# Editing a minibinder against an Aquimarina protein

The target is a 4'-phosphopantetheinyl transferase domain-containing protein from Aquimarina.

Target sequence: MIGNDIVDLELAKKQSNWQRKGWLQKIFTETEQQLILDSCKPELQVWKFWSMKEACYKAHQRCLAHSPRYNPLSFECALNGLISIQGEQYRSIVESTGQYVYSVAKKIPLPYTSKIFDTKVDLKVKLSEFVTMSSNNISSVHITKDQNNIPQLLVNAKTMKYPFSFTNHGKYAAFAITI

Starting binder sequence: QDLIEELKEELEDIAENNDDSPLMLFILVSDFVDDIGDEELVLEVVREFAEENPEFAKYAGKLLDGIIDFLRSQ

This is the structural model for those sequences.
């Protein structure tokens, strides 16, 4: 159960007016709003919490038998990367540069690999190449979706339970996989 | 009127960038419902857009149902 989200900061600035009246209140709790406004870089903190909520939603969705109801206020994000949702906790790792913010959220602290690309790429191909290179006995890798539209790996025509996630925004793409 | 055209432009931008962002769609719909004051009109525009854009429709369909339920129950 893993989720990721990448934010192209230049594109995000064009796509949103986060200072618009009511905008922060629709997405962020009162505590999160205080942390954003008290930050030395409020806009960056907005996108850090944003990417944390997006990544956590994906991880949480993958834990459930059905898609959860979408409510961004149900996710409480802390500066240390902890995310709380309905009595459950997720840990996120947030990476930021001057160009992007990237978050990976997990419920269980298992090892994972993450790759970020700064050009348009086919993430299915990139993940398949990575998986193929990770084992000596792999002759085929395919990515499909189950009946709930959740991505699955087929390794040598068998479904493998390696949780993974894809994300794209602007010119950035990334995958995260638990192996 | 001008807001409807703006909404369509925002939806096109989401689809063009291949943004798989449930939160982006949530905030977009919520903002335009507030600004236009007509939930049914906003939802109709989003549904029409999804019908014309199969990749958007794939991820948006279940999300739109959830957004509608959330907006009406809150």
């Amino acid at each position: 159960m893993i989720g990721n989200d990448i934010v192209d900061l230049e594109l995000a600035k064009k796509q949103s007016n986060w200072q618009r009246k009511g905008w922060l209140q629709k997405i962020f709790t009162e505590t999160e709003q205080q942390l954003i406004l008290d930050s030395c870089k409020p806009e960056l903190q907005v996108w850090k919490f944003w990417s944390m909520k997006e990544a956590c939603y994906k991880a949480h969705q993958r834990c459930l038998a059905h898609s959860p109801r979408y409510n961004p206020l149900s996710f409480e994000c802390a500066l240390n990367g902890l995310i709380s949702i309905q009595g459950e906790q997720y840990r996120s790792i947030v990476e930021s540069t001057g160009q992007y913010v990237y978050s990976v959220a997990k419920k269980i602290p298992l090892p994972y690999t993450s790759k970020i690309f700064d050009t348009k790429v086919d993430l299915k191909v990139k993940l398949s190449e990575f998986v193929t290179m990770s084992s000596n006995n792999i002759s085929s890798v395919h990515i499909t979706k189950d009946q709930n539209n959740i991505p699955q790996l087929l390794v040598n025509a068998k479904t493998m339970k390696y949780p993974f996630s894809f994300t794209n925004h602007g010119k950035y793409a990334a995958f995260a996989i638990t192996i | 009127q001008d807001l409807i055209e703006e909404l369509k432009e925002e939806l096109e931008d989401i689809a063009e960038n291949n943004d798989d962002s449930p939160l982006m769609l949530f905030i977009l719909v919520s903002d335009f419902v507030d600004d236009i004051g007509d939930e049914e009109l906003v939802l109709e525009v989003v549904r029409e857009f999804a019908e014309e854009n199969p990749e958007f429709a794939k991820y948006a369909g279940k999300l739109l149902d959830g957004i509608i339920d959330f907006l009406r129950s809150q």

All structures and binding outcomes here are computed predictions, not measurements.

## Candidate 1: D19→S

The binder's D19 sits in a loop and only grazes target N168 and H169. The variant is predicted to bind about as well as the parent sequence, the best design so far, which stays in place. S19 makes no lasting contact, and binder L23 and I27 lose some of theirs. The aspartate probably contributes little.

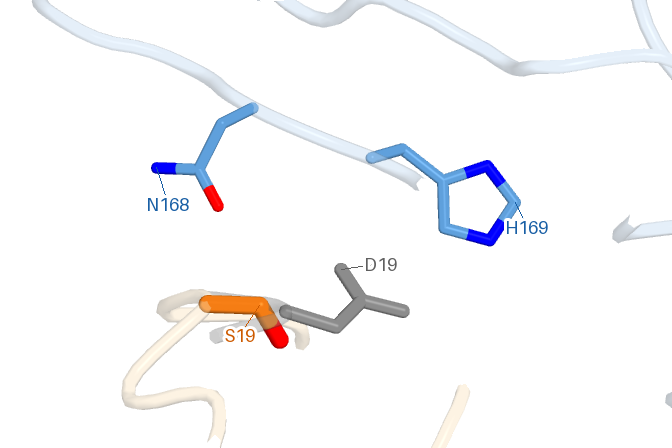
D19→S near target N168 and H169, with the old side chain in gray, the new one in orange and target residues in blue. Here and below, any dashes link polar atoms that lie close in one sampled model; the text counts only contacts that most of the models share.

## Candidate 2: P22→K

P22, in the binder's helix 2, rests against target E54, Y57 and Y70. Variant and parent sequence are predicted to bind about equally, so the edit is not kept. K22 retains both tyrosine contacts and hydrogen-bonds to E54 through its backbone, which proline cannot do for lack of an amide hydrogen. That bond alone seems to offer little.

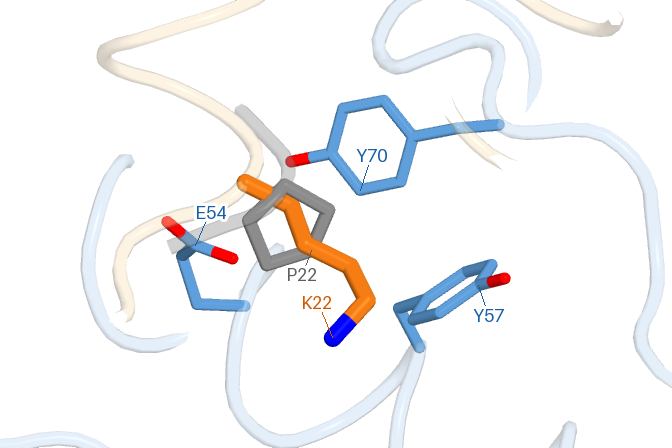
P22→K with target E54, Y57 and Y70.

## Candidate 3: F26→L/D34→G/D69→H

In helix 2, binder F26 touches target P72, and D34 forms a salt bridge with target K26. Binder D69, in helix 4, forms one with target R69. These edits weaken predicted binding and are dropped. The variant cannot be placed reliably on the target. Losing an aromatic ring and both acids could each matter, as could putting flexible glycine in a helix.

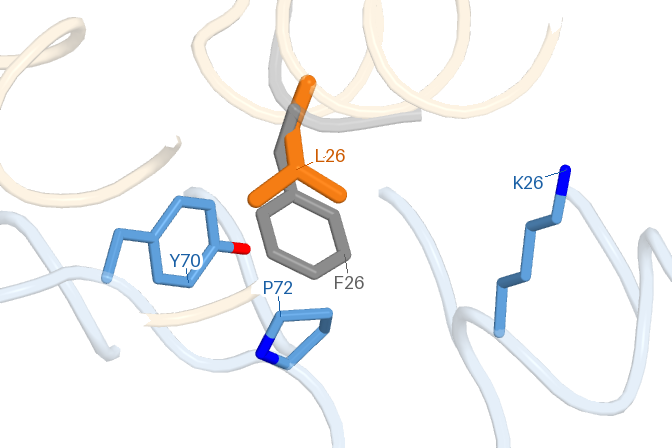
F26→L with target K26, Y70 and P72.

## Candidate 4: D69→E

Binder D69 lies against target R69 and pairs with its charge. The variant is expected to bind about as well as the parent sequence, which is retained. E69 preserves both the packing and the salt bridge, suggesting that the long, flexible arginine accommodates either acid.

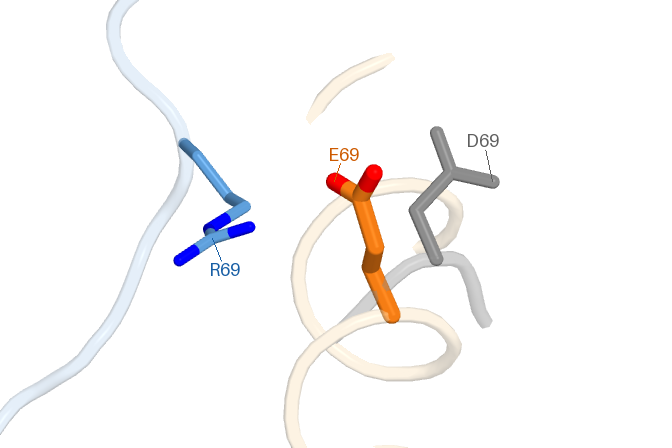
D69→E with target R69.

## Candidate 5: P22→H/M24→L/L63→V

Binder P22 touches target E54, Y57 and Y70, and M24 leans on target W50. L63, in helix 4, brushes the same tyrosines. Compared with the parent sequence, this variant is predicted to bind far more tightly, and it becomes the new parent sequence.

H22 keeps the tyrosine contacts and hydrogen-bonds to E54 through both backbone and side chain. L24 reaches target Q15 as well as W50, and V63 settles against Y70. Elsewhere, binder D31 gains a backbone hydrogen bond with target R20, while binder K62 meets target R69 and bonds backbone to backbone with Y70. Both helices may be better seated, but no single edit can claim the gain.

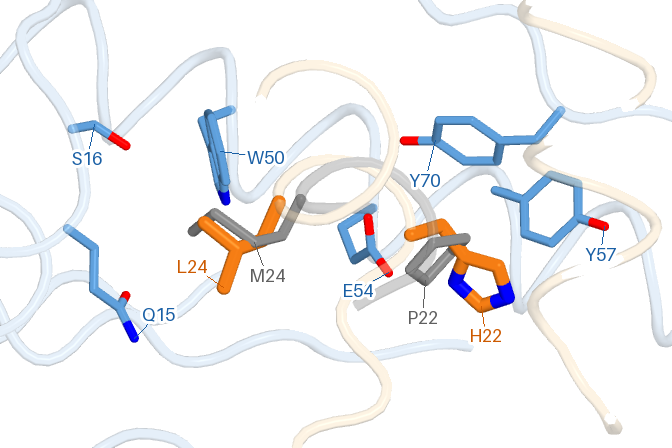
P22→H and M24→L with target Q15, W50, E54, Y57 and Y70.

## Candidate 6: L24→E/S30→H/D34→S

Binder L24 touches target Q15 and W50, while S30 contacts target K26 and D34 pairs with its charge. The edits greatly weaken predicted binding and are discarded. E24 keeps only W50, H30 still touches K26, and S34 loses the salt bridge. Binder D31 also loses contacts with target R20. A charge beside the tryptophan and an acid missing near the lysine are both plausible costs.

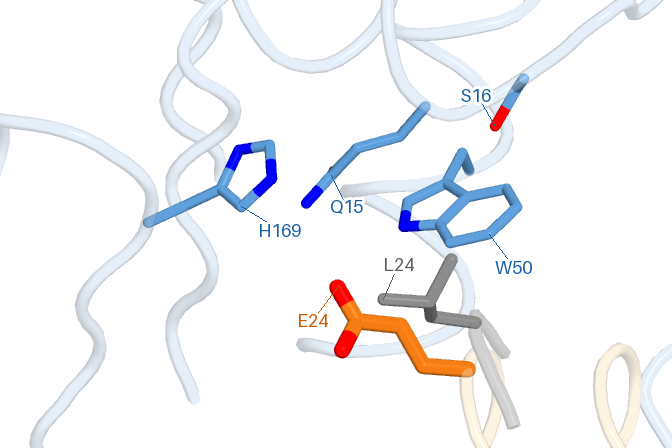
L24→E with target Q15, S16, W50 and H169.

## Candidate 7: F26→V

Binder F26 now lies against target Y70 and P72. The variant is expected to bind far less avidly than the parent sequence and is set aside. V26 reaches only P72. Binder D31 loses its backbone bond with target R20, and binder D65 loses its backbone bond and salt bridge with target R69. Valine is probably too small to replace the broad ring, whose packing may steady distant contacts too.

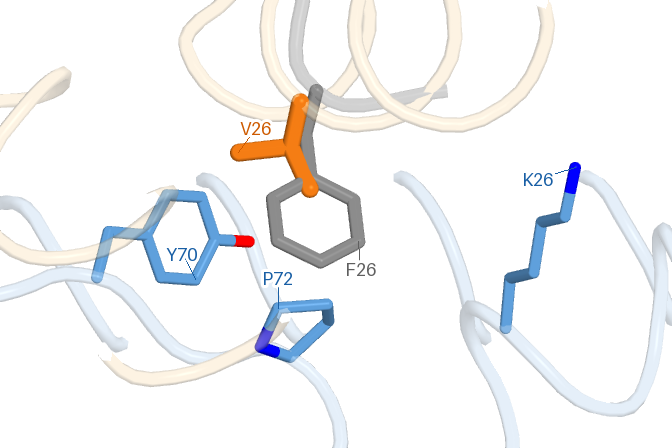
F26→V with target K26, Y70 and P72.

## Candidate 8: H22→A/L23→A/K62→E

Binder H22 bonds to target E54 and touches Y57 and Y70. L23 nestles among target I27, W50, Y70 and P72, and K62 runs along the target's S67–Y70 loop. Predicted binding is much weaker than for the parent sequence, so none of these edits is kept.

Both alanines retain backbone bonds to E54, but A22 lacks the side-chain bond and A23 no longer reaches I27 or P72. E62 hydrogen-bonds to S67 but leaves R69. An underfilled hydrophobic patch is a likely contributor, though the edits are not separated.

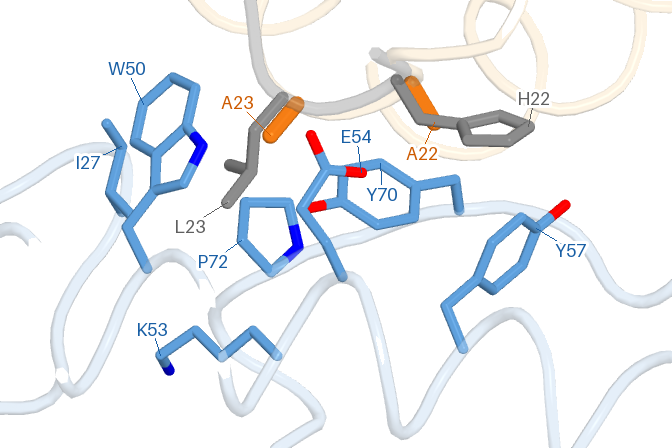
L23→A and H22→A with target I27, W50, E54, Y57, Y70 and P72.

## Candidate 9: D20→N/F26→D/K62→L

The binder's loop residue D20 grazes target E54, F26 touches target Y70 and P72, and K62 follows the S67–Y70 loop. Together the edits sharply weaken predicted binding, and the parent sequence stands. No dependable bound structure emerges. Aspartate at 26 is a natural suspect, since it brings a charge to a nonpolar contact, but the other edits may share the blame.

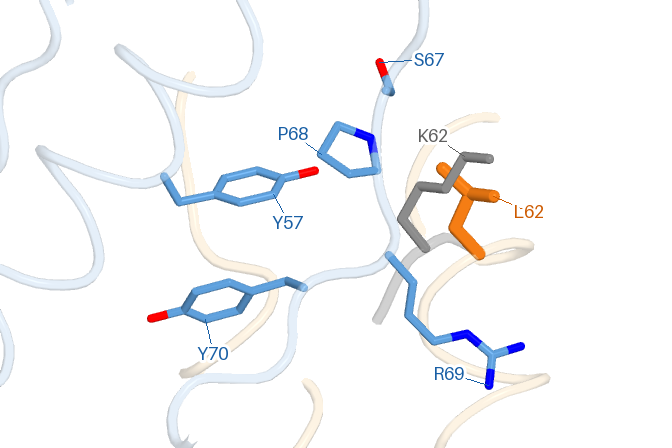
K62→L with target Y57, S67, P68, R69 and Y70.

## Candidate 10: D31→Y

Binder D31, in helix 2, forms salt bridges with target R20 and K26 and a backbone hydrogen bond with R20. The variant is expected to bind less avidly than the parent sequence and is not kept. Y31 touches target R20, W23 and K26 and bonds to the backbone of K21 and W23. However, the salt bridges vanish, binder F26 leaves target Y70, and binder I27 leaves target W50. The bulky ring may gain its contacts by disturbing the helix's seating.

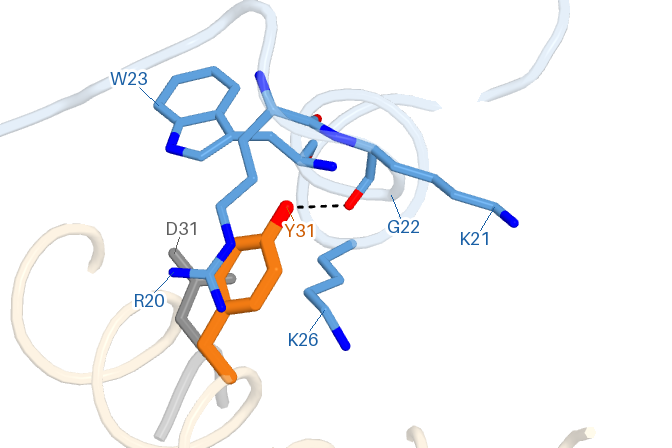
D31→Y with target R20, K21, W23 and K26.

## Candidate 11: I4→K/K62→E/D69→E

Binder I4, in helix 1, has no lasting target contact. K62 lines the target's S67–Y70 loop, and D69 pairs with target R69. This variant is predicted to bind more weakly than the parent sequence, which is retained.

K4 stays clear of the target and E69 keeps the salt bridge. E62 trades the loop for a hydrogen bond to target Q61, and binder D65 loses its bonds to R69. The looser hold on the loop may explain the decline, though K4 could also affect the binder's fold.

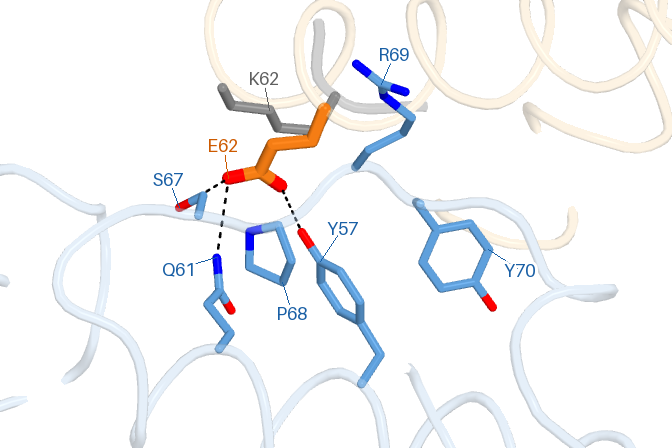
K62→E with target Q61, S67, P68, R69 and Y70.

## Candidate 12: F26→L/I67→M

Binder F26 contacts target Y70 and P72, while I67, in helix 4, only skims Y70. The pair greatly weakens predicted binding and is dropped. L26 touches only P72, and M67 has no stable target contact. Binder S30 gains a hydrogen bond to target K26, but backbone bonds with target R20 and R69 disappear. The resemblance to F26→V points toward the missing ring, without clearing M67.

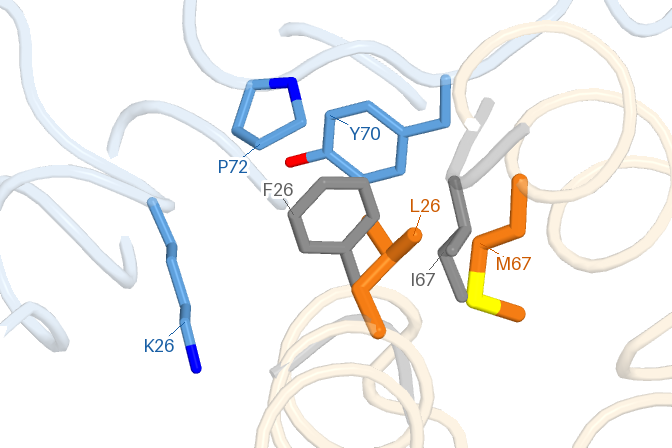
F26→L and I67→M with target K26, Y70 and P72.

## Candidate 13: I67→V

Binder I67 makes only glancing contact with target Y70. The variant is predicted to bind more avidly than the parent sequence and takes its place. V67 touches Y70 just as lightly, so the contacts do not explain the gain.

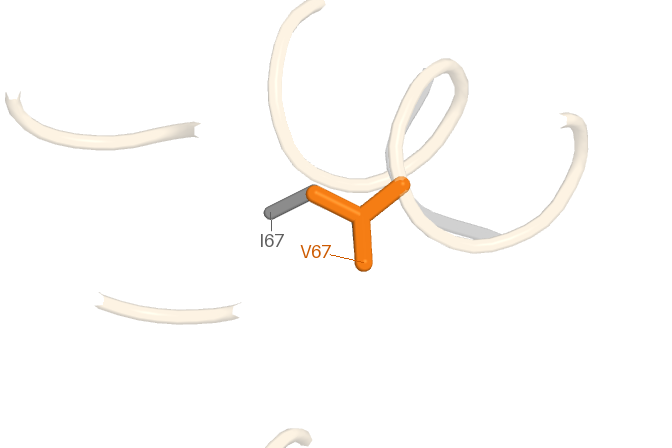
I67→V, with no target residue close enough to be drawn.

## Candidate 14: L23→M/D31→N

Binder L23 sits among target I27, W50, E54, Y70 and P72, while D31 pairs with target R20 and K26. Predicted binding is tighter than for the parent sequence, and both edits are adopted.

M23 keeps leucine's contacts, including the backbone bond to E54, and also reaches target K53. N31 gives up the salt bridges but retains the backbone bond with R20 and hydrogen-bonds to K26. Binder I27 loses touch with target W50. Flexible methionine may fill its site better, and a small polar residue seems sufficient at 31, but neither edit is tested alone.

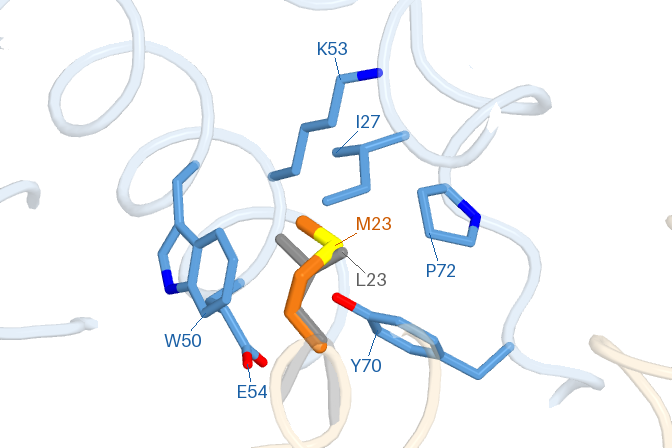
L23→M with target I27, W50, K53, E54, Y70 and P72.

## Candidate 15: F26→M/D35→E/V63→A

Binder F26 touches target K26, Y70 and P72. D35, in helix 2, pairs with target R20, and V63 rests on target Y70. The edits weaken predicted binding greatly and are discarded. The variant's position on the target is too uncertain to read contacts from. Removing the ring and shrinking V63 may both erode the packing around Y70.

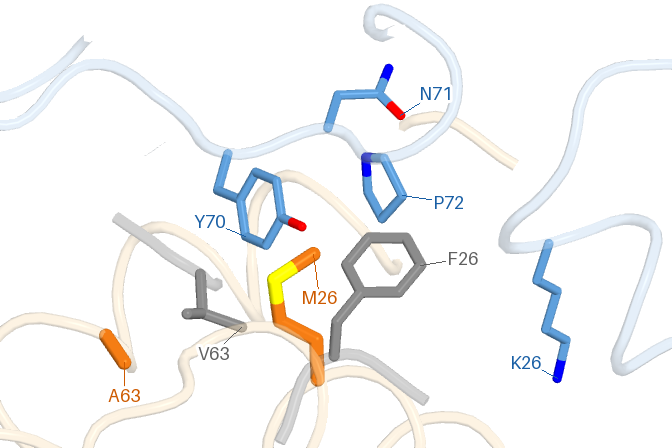
F26→M and V63→A with target K26, Y70, N71 and P72.

## Candidate 16: K62→E/F70→Y

Binder K62 lies along the target's S67–Y70 loop, and binder F70, in helix 4, touches target K26 and L73. The variant is expected to bind about as well as the parent sequence, which stays. The binder's new tyrosine keeps the phenylalanine's contacts. E62 loses R69 but holds S67, P68 and the backbone bond with target Y70. Lysine therefore seems dispensable here, and K62→E alone may not explain the declines in candidates 8 and 11.

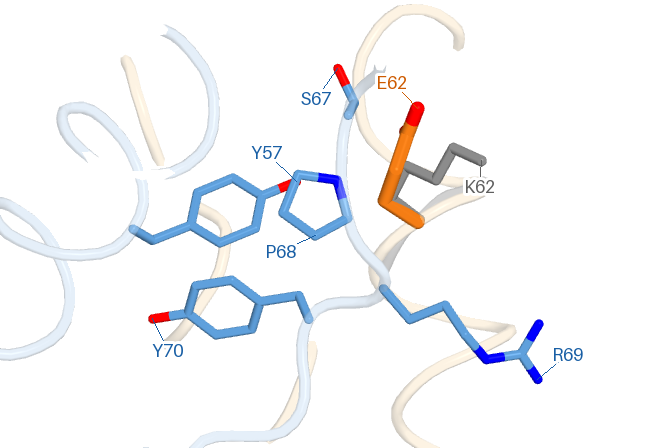
K62→E with target S67, P68, R69 and Y70.

## Candidate 17: S21→N

Binder S21, in the loop before helix 2, now only brushes target E54. The edit leaves predicted binding essentially unchanged and is not kept. N21 grazes target W50, E54 and H169, apparently too lightly to matter.

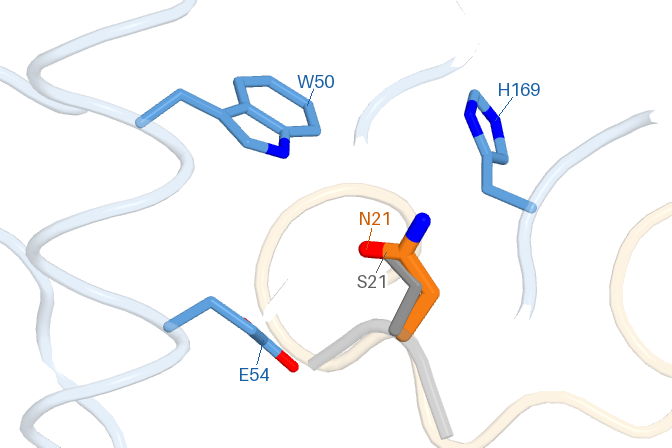
S21→N with target W50, E54 and H169.

## The final design

The best design is candidate 14, which carries P22→H/L23→M/M24→L/D31→N/L63→V/I67→V. It has a confidently modelled interface and is predicted to bind far more tightly than the starting design.

Final binder sequence: QDLIEELKEELEDIAENNDDSHMLLFILVSNFVDDIGDEELVLEVVREFAEENPEFAKYAGKVLDGVIDFLRSQ

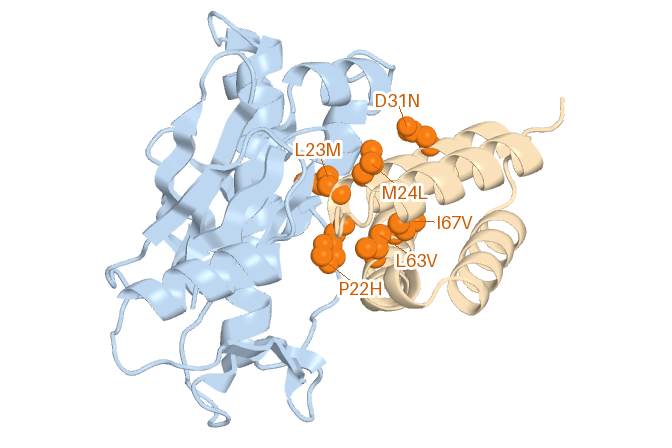
The final complex, with the target in pale blue, the binder in pale orange and side chains that differ from the start as orange spheres.

## What this target wants from a binder

The predictions favor a well-filled hydrophobic center on the binder's helix 2. F26 against target Y70 and P72 has the clearest support: every candidate replacing it fares worse, including the single edit to valine. Around it, the best design places long, nonpolar M23 among target I27, W50 and Y70, L24 against W50, and I27 against target W23. H22 adds a ring beside the target's tyrosines, and the backbone at 22 and 23 bonds to target E54.

At the edge, the predictions favor small polar or acidic residues facing the target's positive charges: N31 by R20 and K26, D34 by K26 and D35 by R20. On helix 4, they favor valine at 63 and 67, a backbone bond from 62 to target Y70, and acids at 65 and 69 facing target R69. Either phenylalanine or tyrosine appears acceptable at binder position 70, and the edits at loop positions 19 and 21 make little difference.

The predictions argue against losing the ring at 26 or adding a bulky one at 31. Less certainly, because these edits come in groups, they argue against shrinking 22, 23 or 63 to alanine, putting a charge at 24, or removing the acid at 34.